# Substitutions in a nanobody against a NifU family protein

The target is a bacterial NifU family protein.

Target sequence: MTNDPLTITDAADASETTDTESDSEVTFEPIDLDTLNETIEYIRPALQSDGGDMVLLGANEGKVTIQLVGACGGCPMSTMTLTAGIERILRDRVPGVNEVIAV

Starting nanobody, numbered sequentially along its chain: EVQLVESGGGLVQPGGSLTLSCAASGFDIYYYSMAWYRQAPGKKRELVAGIDRKGSTIYMDSVKGRFTISRDNAKNSVYLQMNSLRAEDTAVYYCATSAASDLERLRNERSFALWGQGTLVTVSS

Here is the predicted structure of the unmutated complex.
């Protein structure tokens, strides 16, 4: 079973979604940047062995934005497959991550 | 567009001072450790100075006490103050970003995913 059934519950603790800007800190699971960076460093060698890499562009409101560069960034189908795999890893290992967007 | 742009390089006399700047765009340096590397002609690119998200720093031995790295997250910029410049400091200086939180990992070029184009520093009479 994947993590999807519980991680897509968007109605949990609606009180944490007040009108505060950048309120990922208001939720019970703000993105843990130390764990995020550690996990990114765990992923990067596999990308680098294929001639690619990734750059973290932002991490807020449960959303991690990355850029795939080098060989990884040149093929749309490879980008979609890699992004799905990266998202699975980050959601599994990093508290607060709900989705990953590759730009 | 995601990029790092260095500025402040130029010609300076031995014993002089120079400040390099690195401006980031398209992302927030808050998430990263930052470093300055340099490459002299015919040599490998080498770490000059690094700074983590918390402001802790690391320096190569030959520049320690002469160079100071700093970061300004509000301006999305990193700086290298270079004092007591010597001829051997002549090089192209590069700014780079790394997700590594351990300062010693900043000595490995493979820790860096994004690099600037470089700015030339020439120390000559």
């Amino acid at each position: 079973m994947t993590n999807d059934p519980l991680t897509i519950t968007d109605a949990a603790d609606a009180s944490e979604t007040t009108d505060t800007e950048s309120d990922s800190e208001v939720t019970f699971e703000p993105i843990d940047l130390d764990t995020l960076n550690e996990t990114i460093e765990y992923i990067r060698p596999a990308l680098q062995s294929d001639g690619g890499d990734m750059v973290l562009l932002g991490a807020n409101e449960g959303k991690v934005t990355i850029q795939l560069v080098g060989a990884c960034g040149g093929c749309p189908m490879s980008t979609m497959t890699l992004t799905a795999g990266i998202e699975r890893i980050l959601r599994d290992r990093v508290p607060g991550v709900n989705e990953v967007i590759a730009v | 567009e995601v990029q790092l742009v260095e500025s402040g390089g130029g010609l300076v006399q031995p014993g002089g001072s120079l400040t390099l700047s690195c401006a980031a765009s398209g992302f927030d340096i808050y998430y990263y450790s930052m470093a300055w590397y340099r490459q002299a002609p015919g040599k490998k690119r080498e770490l000059v100075a690094g700074i983590d998200r918390k402001g802790s720093t690391i320096y190569m031995d030959s520049v320690k006490g002469r160079f100071t790295i700093s970061r300004d997250n509000a301006k999305n910029s990193v700086y290298l103050q270079m004092n007591s410049l010597r001829a051997e400091d002549t090089a192209v200086y590069y700014c780079a970003t790394s997700a590594a939180s351990d300062l010693e990992r900043l000595r490995n070029e493979r820790s860096f995913a994004l690099w600037g184009q470089g700015t030339l520093v020439t120390v000559s009479s």

All structures and binding effects here are computational predictions, not measurements.

## Phenylalanine 27 to asparagine

This substitution is predicted to compromise binding. Phe27, in the binder's CDR1 loop, rests against target Leu57, and a small polar amide is probably a poor partner for leucine. The variant cannot be placed reliably on the target, and the starting design remains the incumbent.

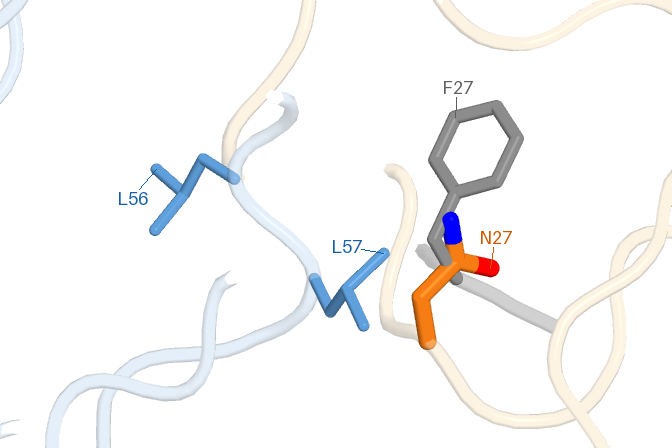
Phenylalanine 27 (old side chain, gray) to asparagine (new, orange), with target Leu56 and Leu57 (blue). Only one of the repeated predictions is pictured each time, with dashes for its possible hydrogen bonds; only those that persist from model to model count as bonds in the text.

## Arginine 110 to phenylalanine

Predicted binding trails that of the incumbent. In CDR3, binder Arg110 makes backbone hydrogen bonds to target Arg44 and Gln48. Such bonds need not depend on the side chain, and the variant's position is uncertain, so the contacts leave the loss unexplained. Arginine stays.

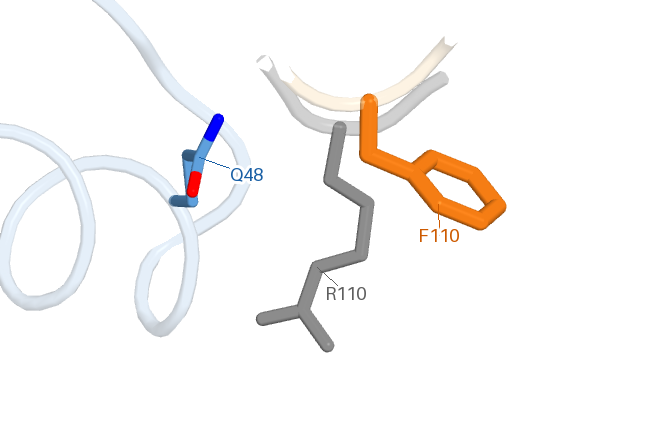
Arginine 110 to phenylalanine, with target Gln48.

## Alanine 113 to valine

Computed affinity comes out behind the incumbent's. Binder Ala113 only grazes target Arg44, Asp53, Met54 and Val55. No dependable structure shows what the larger valine does there, and the variant is set aside.

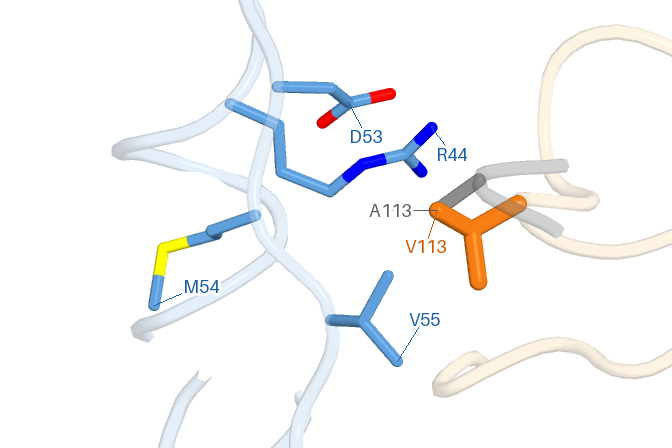
Alanine 113 to valine, with target Arg44, Asp53, Met54 and Val55.

## Alanine 99 to asparagine and serine 101 to isoleucine

With both substitutions, the binder is expected to bind far more tightly, and it becomes the incumbent. In CDR3, Ala99 lies against target Asn37 and Glu41. Asn99 keeps those contacts, reaches target Ile40 and hydrogen-bonds to Asn37. Binder Ser101 has no stable partner, whereas Ile101 leans on target Asp34 and Glu38. Binder Lys54 also gains a salt bridge to Asp34.

Fuller coverage of this helical surface probably explains the gain, though the comparison cannot divide the credit between the substitutions.

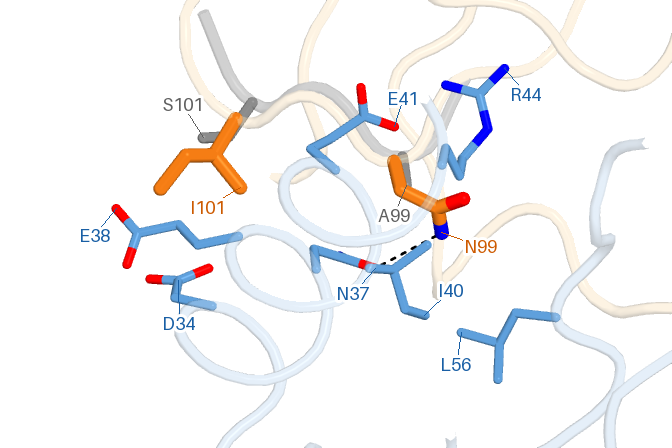
Alanine 99 to asparagine and serine 101 to isoleucine, with target Asp34, Asn37, Glu38, Ile40 and Glu41.

## Serine 98 to asparagine

In the prediction, this substitution severely compromises binding. Binder Ser98 only brushes target Glu41, so it has little contact to lose. A larger residue may disturb CDR3, but no reliable complex confirms this. Serine stays.

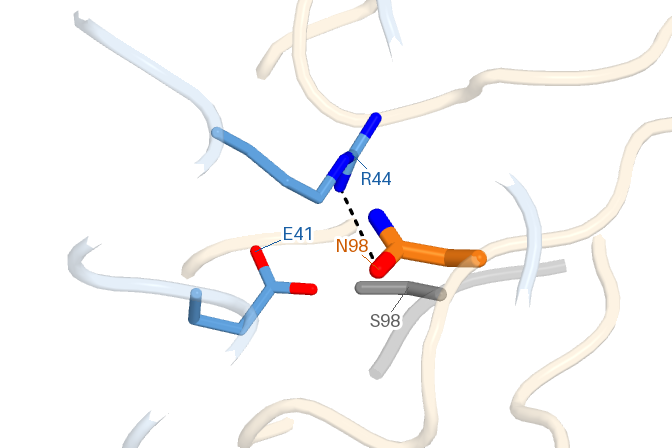
Serine 98 to asparagine, with target Glu41 and Arg44.

## Asparagine 99 to serine

Modelled binding falls short of the incumbent's. Binder Ser99 still touches target Asn37, but hydrogen-bonds to Glu41 instead and no longer reaches Ile40. Binder Ile101 also loses target Glu38. Asparagine, which is kept, seems to contribute through its reach and its choice of partner.

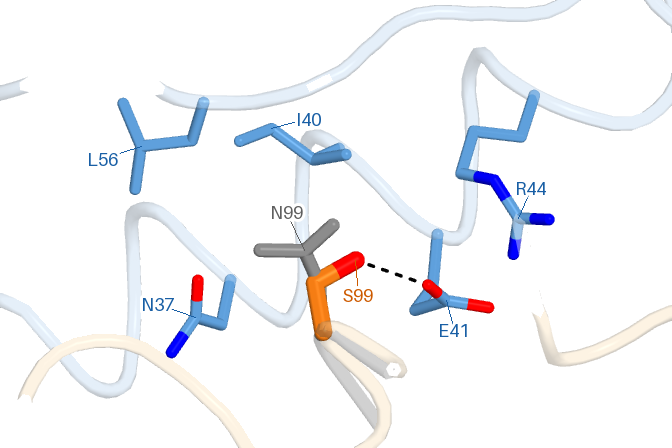
Asparagine 99 to serine, with target Asn37, Ile40 and Glu41.

## Tyrosine 32 to tryptophan and asparagine 99 to histidine

Predicted affinity comes out far behind, and neither substitution is kept. In the incumbent, Tyr32 lies against target Leu56 and hydrogen-bonds to its backbone, while Asn99 bonds to target Asn37. Bulkier side chains could upset either site, but the variant's placement is unresolved and neither can be singled out.

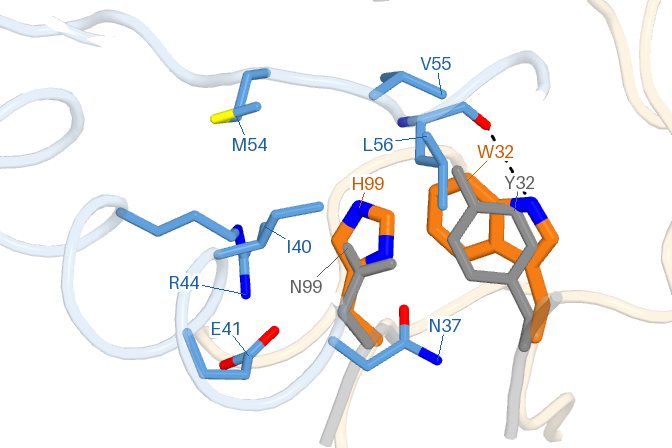
Tyrosine 32 to tryptophan and asparagine 99 to histidine, with target Asn37, Ile40, Glu41 and Leu56.

## Alanine 113 to valine, on the current incumbent

This time valine is expected to make binding much tighter, and it is carried forward. Binder Ala113 now touches target Asp53, and Val113 adds target Arg44. Its neighbours join in: Phe112 gains a backbone hydrogen bond to Arg44, and Leu114 meets target Val55. Meanwhile binder Phe27 leaves target Leu57, and binder Arg110 loses its bond to Arg44.

The same substitution was unfavorable in the starting design. Perhaps Asn99 and Ile101 seat CDR3 differently, letting valine fit: a substitution's effect depends on its background.

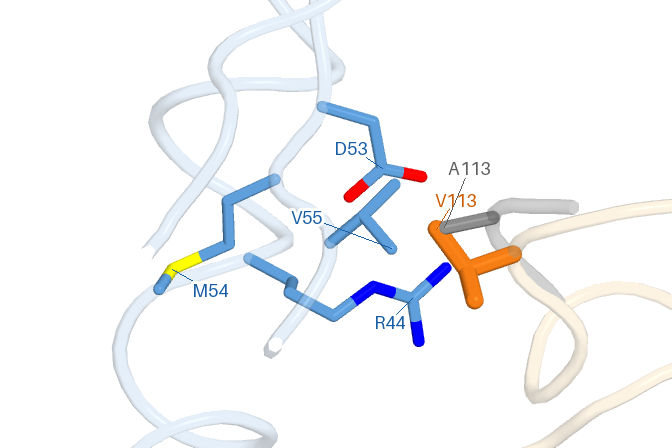
Alanine 113 to valine, with target Arg44, Asp53, Met54 and Val55.

## Tyrosine 30 to leucine and valine 113 to tyrosine

Together these are predicted to weaken binding greatly, so the incumbent stands. Its Tyr30 contacts target Leu33, and its Val113 contacts target Arg44 and Asp53. Losing a ring at the first site or crowding the second could be responsible; without a trustworthy structure, both remain guesses.

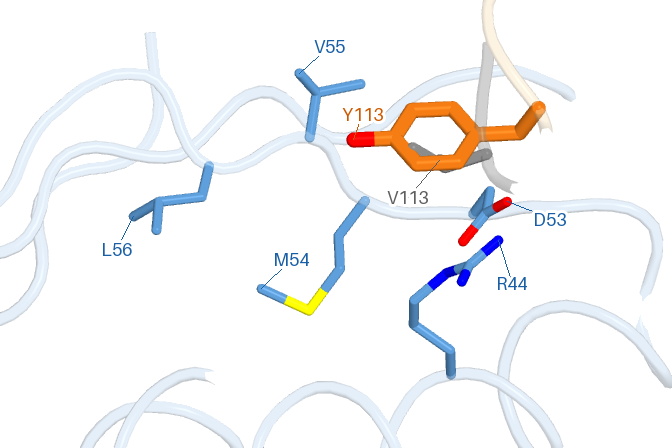
Valine 113 to tyrosine, with target Arg44, Asp53 and Val55.

## Serine 111 to glutamate

Computed binding trails the incumbent's by a wide margin. Binder Ser111 makes a backbone hydrogen bond to target Arg44, whereas Glu111 puts a negative charge beside target Glu41. Repulsion between the carboxylates is the likely cost, and glutamate is dropped.

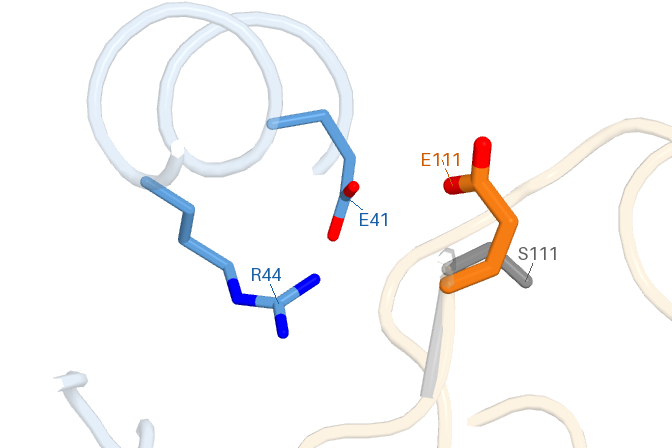
Serine 111 to glutamate, with target Glu41 and Arg44.

## Valine 113 to methionine

Modelled affinity comes out far behind. Methionine still touches target Arg44 and Asp53, but binder Phe112 loses its backbone bond to Arg44, and binder Leu114 leaves target Val55. The longer side chain seems to keep its own contacts while displacing its neighbours. Valine stays.

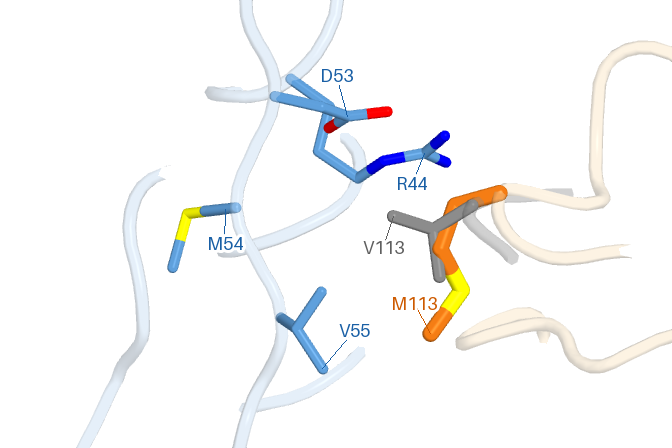
Valine 113 to methionine, with target Arg44, Asp53 and Val55.

## Asparagine 99 to threonine

With threonine, the binder is expected to bind less tightly. Thr99 still touches target Asn37, Ile40 and Glu41, but like serine it hydrogen-bonds to Glu41 in place of Asn37. Because the packing survives, the bond's partner appears to matter. Asparagine is retained.

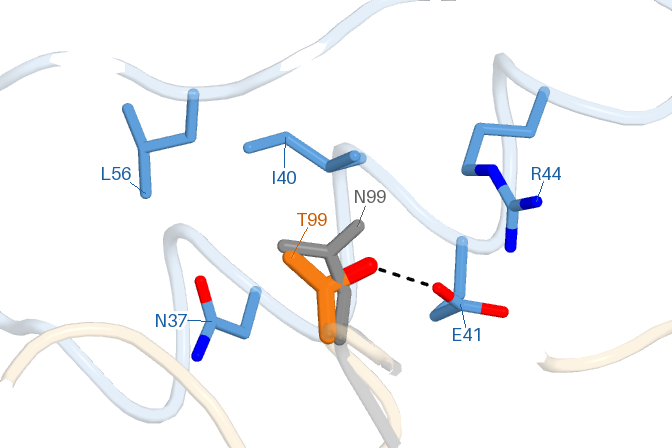
Asparagine 99 to threonine, with target Asn37, Ile40 and Glu41.

## Asparagine 99 to lysine

Lysine is predicted to compromise binding badly and is not kept. A positive charge near target Glu41 might look attractive, but this long side chain probably cannot reproduce asparagine's fit against target Asn37 and Ile40. Its actual placement is uncertain.

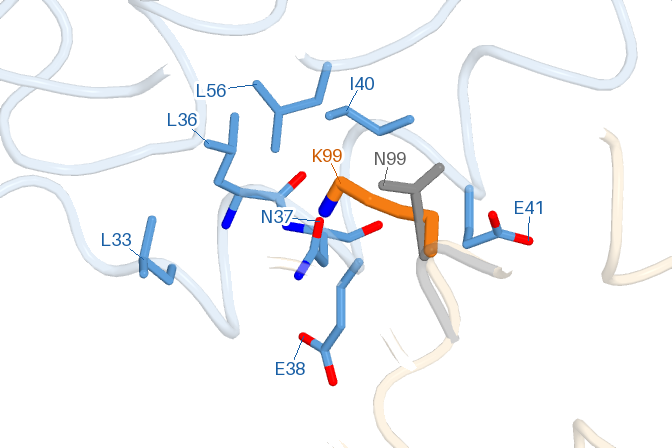
Asparagine 99 to lysine, laid onto the incumbent's pose, with target Asn37, Ile40 and Glu41.

## Serine 111 to histidine

Predicted binding surpasses the incumbent's, and this variant takes over. Where binder Ser111 makes a backbone bond to target Arg44, His111 hydrogen-bonds to target Glu41. Histidine can donate a hydrogen bond to the carboxylate that glutamate would repel, which plausibly explains both outcomes here.

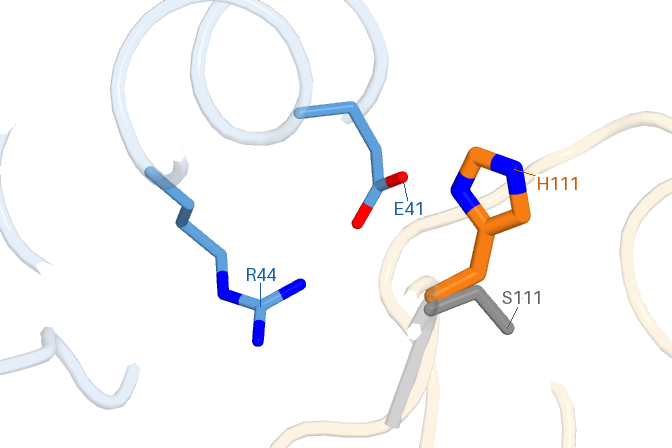
Serine 111 to histidine, with target Glu41 and Arg44.

## Arginine 53 to asparagine

Computed affinity falls far behind. In CDR2, binder Arg53 rests on target Leu33 and forms a salt bridge with Asp34. Short, neutral asparagine loses the bridge and scarcely reaches Leu33, which probably drives the decline. Binder Phe112 also loses its bond to target Arg44, although binder Phe27 regains target Leu57. Arginine stays.

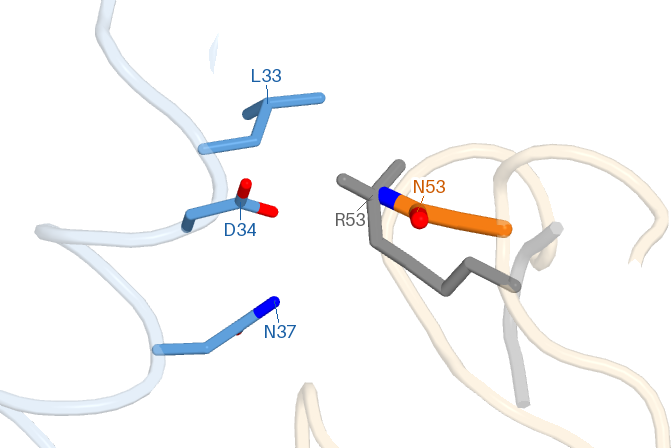
Arginine 53 to asparagine, with target Leu33, Asp34 and Asn37.

## Phenylalanine 112 to tyrosine

This variant is expected to bind about as tightly as the incumbent, which stays. Either binder residue hydrogen-bonds to target Arg44 through its backbone, so the added hydroxyl apparently has little to do.

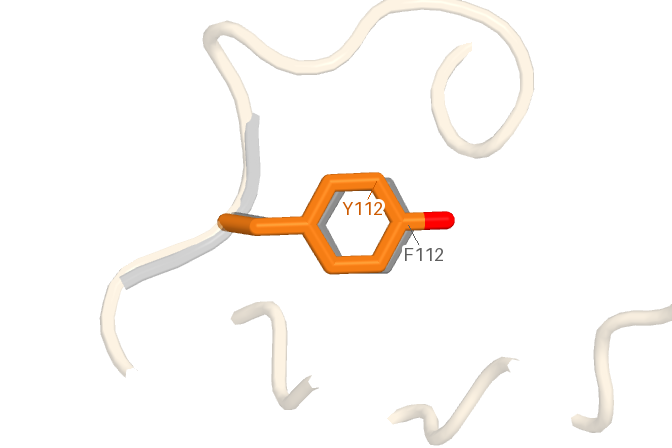
Phenylalanine 112 to tyrosine, with no target residue close enough to draw.

## Tyrosine 32 to aspartate

Aspartate is predicted to weaken binding sharply and is rejected. Binder Asp32 has no stable target contact, probably being too short to replace tyrosine's packing and hydrogen bond at target Leu56. Binder Leu114 also loses target Val55, and the return of binder Phe27 to target Leu57 does not compensate.

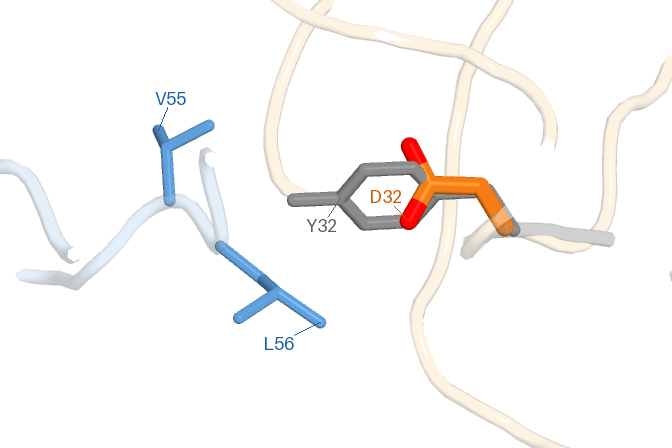
Tyrosine 32 to aspartate, with target Val55 and Leu56.

## Asparagine 99 to threonine, on the current incumbent

Modelled binding again trails the incumbent's. With His111 present, binder Thr99 still preserves the packing while trading the hydrogen bond to target Asn37 for one to Glu41. This supports the same inference about partners, and asparagine stays.

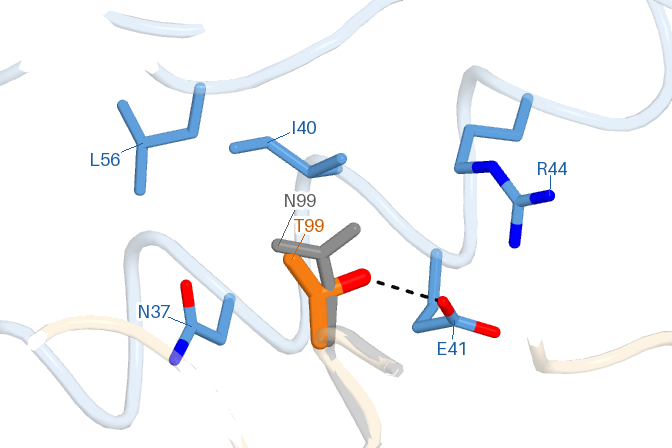
Asparagine 99 to threonine, with target Asn37, Ile40 and Glu41.

## What this target wants from a binder

The best design combines alanine 99 to asparagine, serine 101 to isoleucine, serine 111 to histidine and alanine 113 to valine. Its interface is modelled with confidence, and its predicted binding is far better than the start's.

Final sequence: EVQLVESGGGLVQPGGSLTLSCAASGFDIYYYSMAWYRQAPGKKRELVAGIDRKGSTIYMDSVKGRFTISRDNAKNSVYLQMNSLRAEDTAVYYCATSNAIDLERLRNERHFVLWGQGTLVTVSS

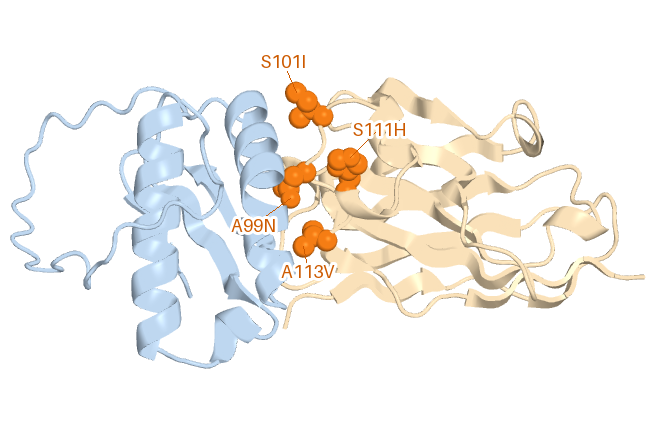
The final complex, with the target pale blue, the binder pale orange and side chains that differ from the start as orange spheres.

Along the target's acidic helical surface, the predictions favor positive charges and well-placed hydrogen bond donors. Binder Arg53 and Lys54 pair with target Asp34, Arg105 with target Glu38, Asn99 with target Asn37, and His111 with target Glu41. Binder Ile101 adds packing, though it, Lys54 and Arg105 are never tested alone.

Along the target's strands, the predictions favor aromatic and compact nonpolar side chains. Binder Tyr32 and the untested Tyr31 cover target Leu56 and hydrogen-bond to the target's backbone. Binder Val113 fits against target Arg44 and Asp53, with Leu114 on target Val55, but valine helps only once Asn99 and Ile101 are present.

In the binder, the predictions disfavor acidic residues at 32 and 111, asparagine at 53 or 98, a long side chain at 113, and every tested replacement for Asn99.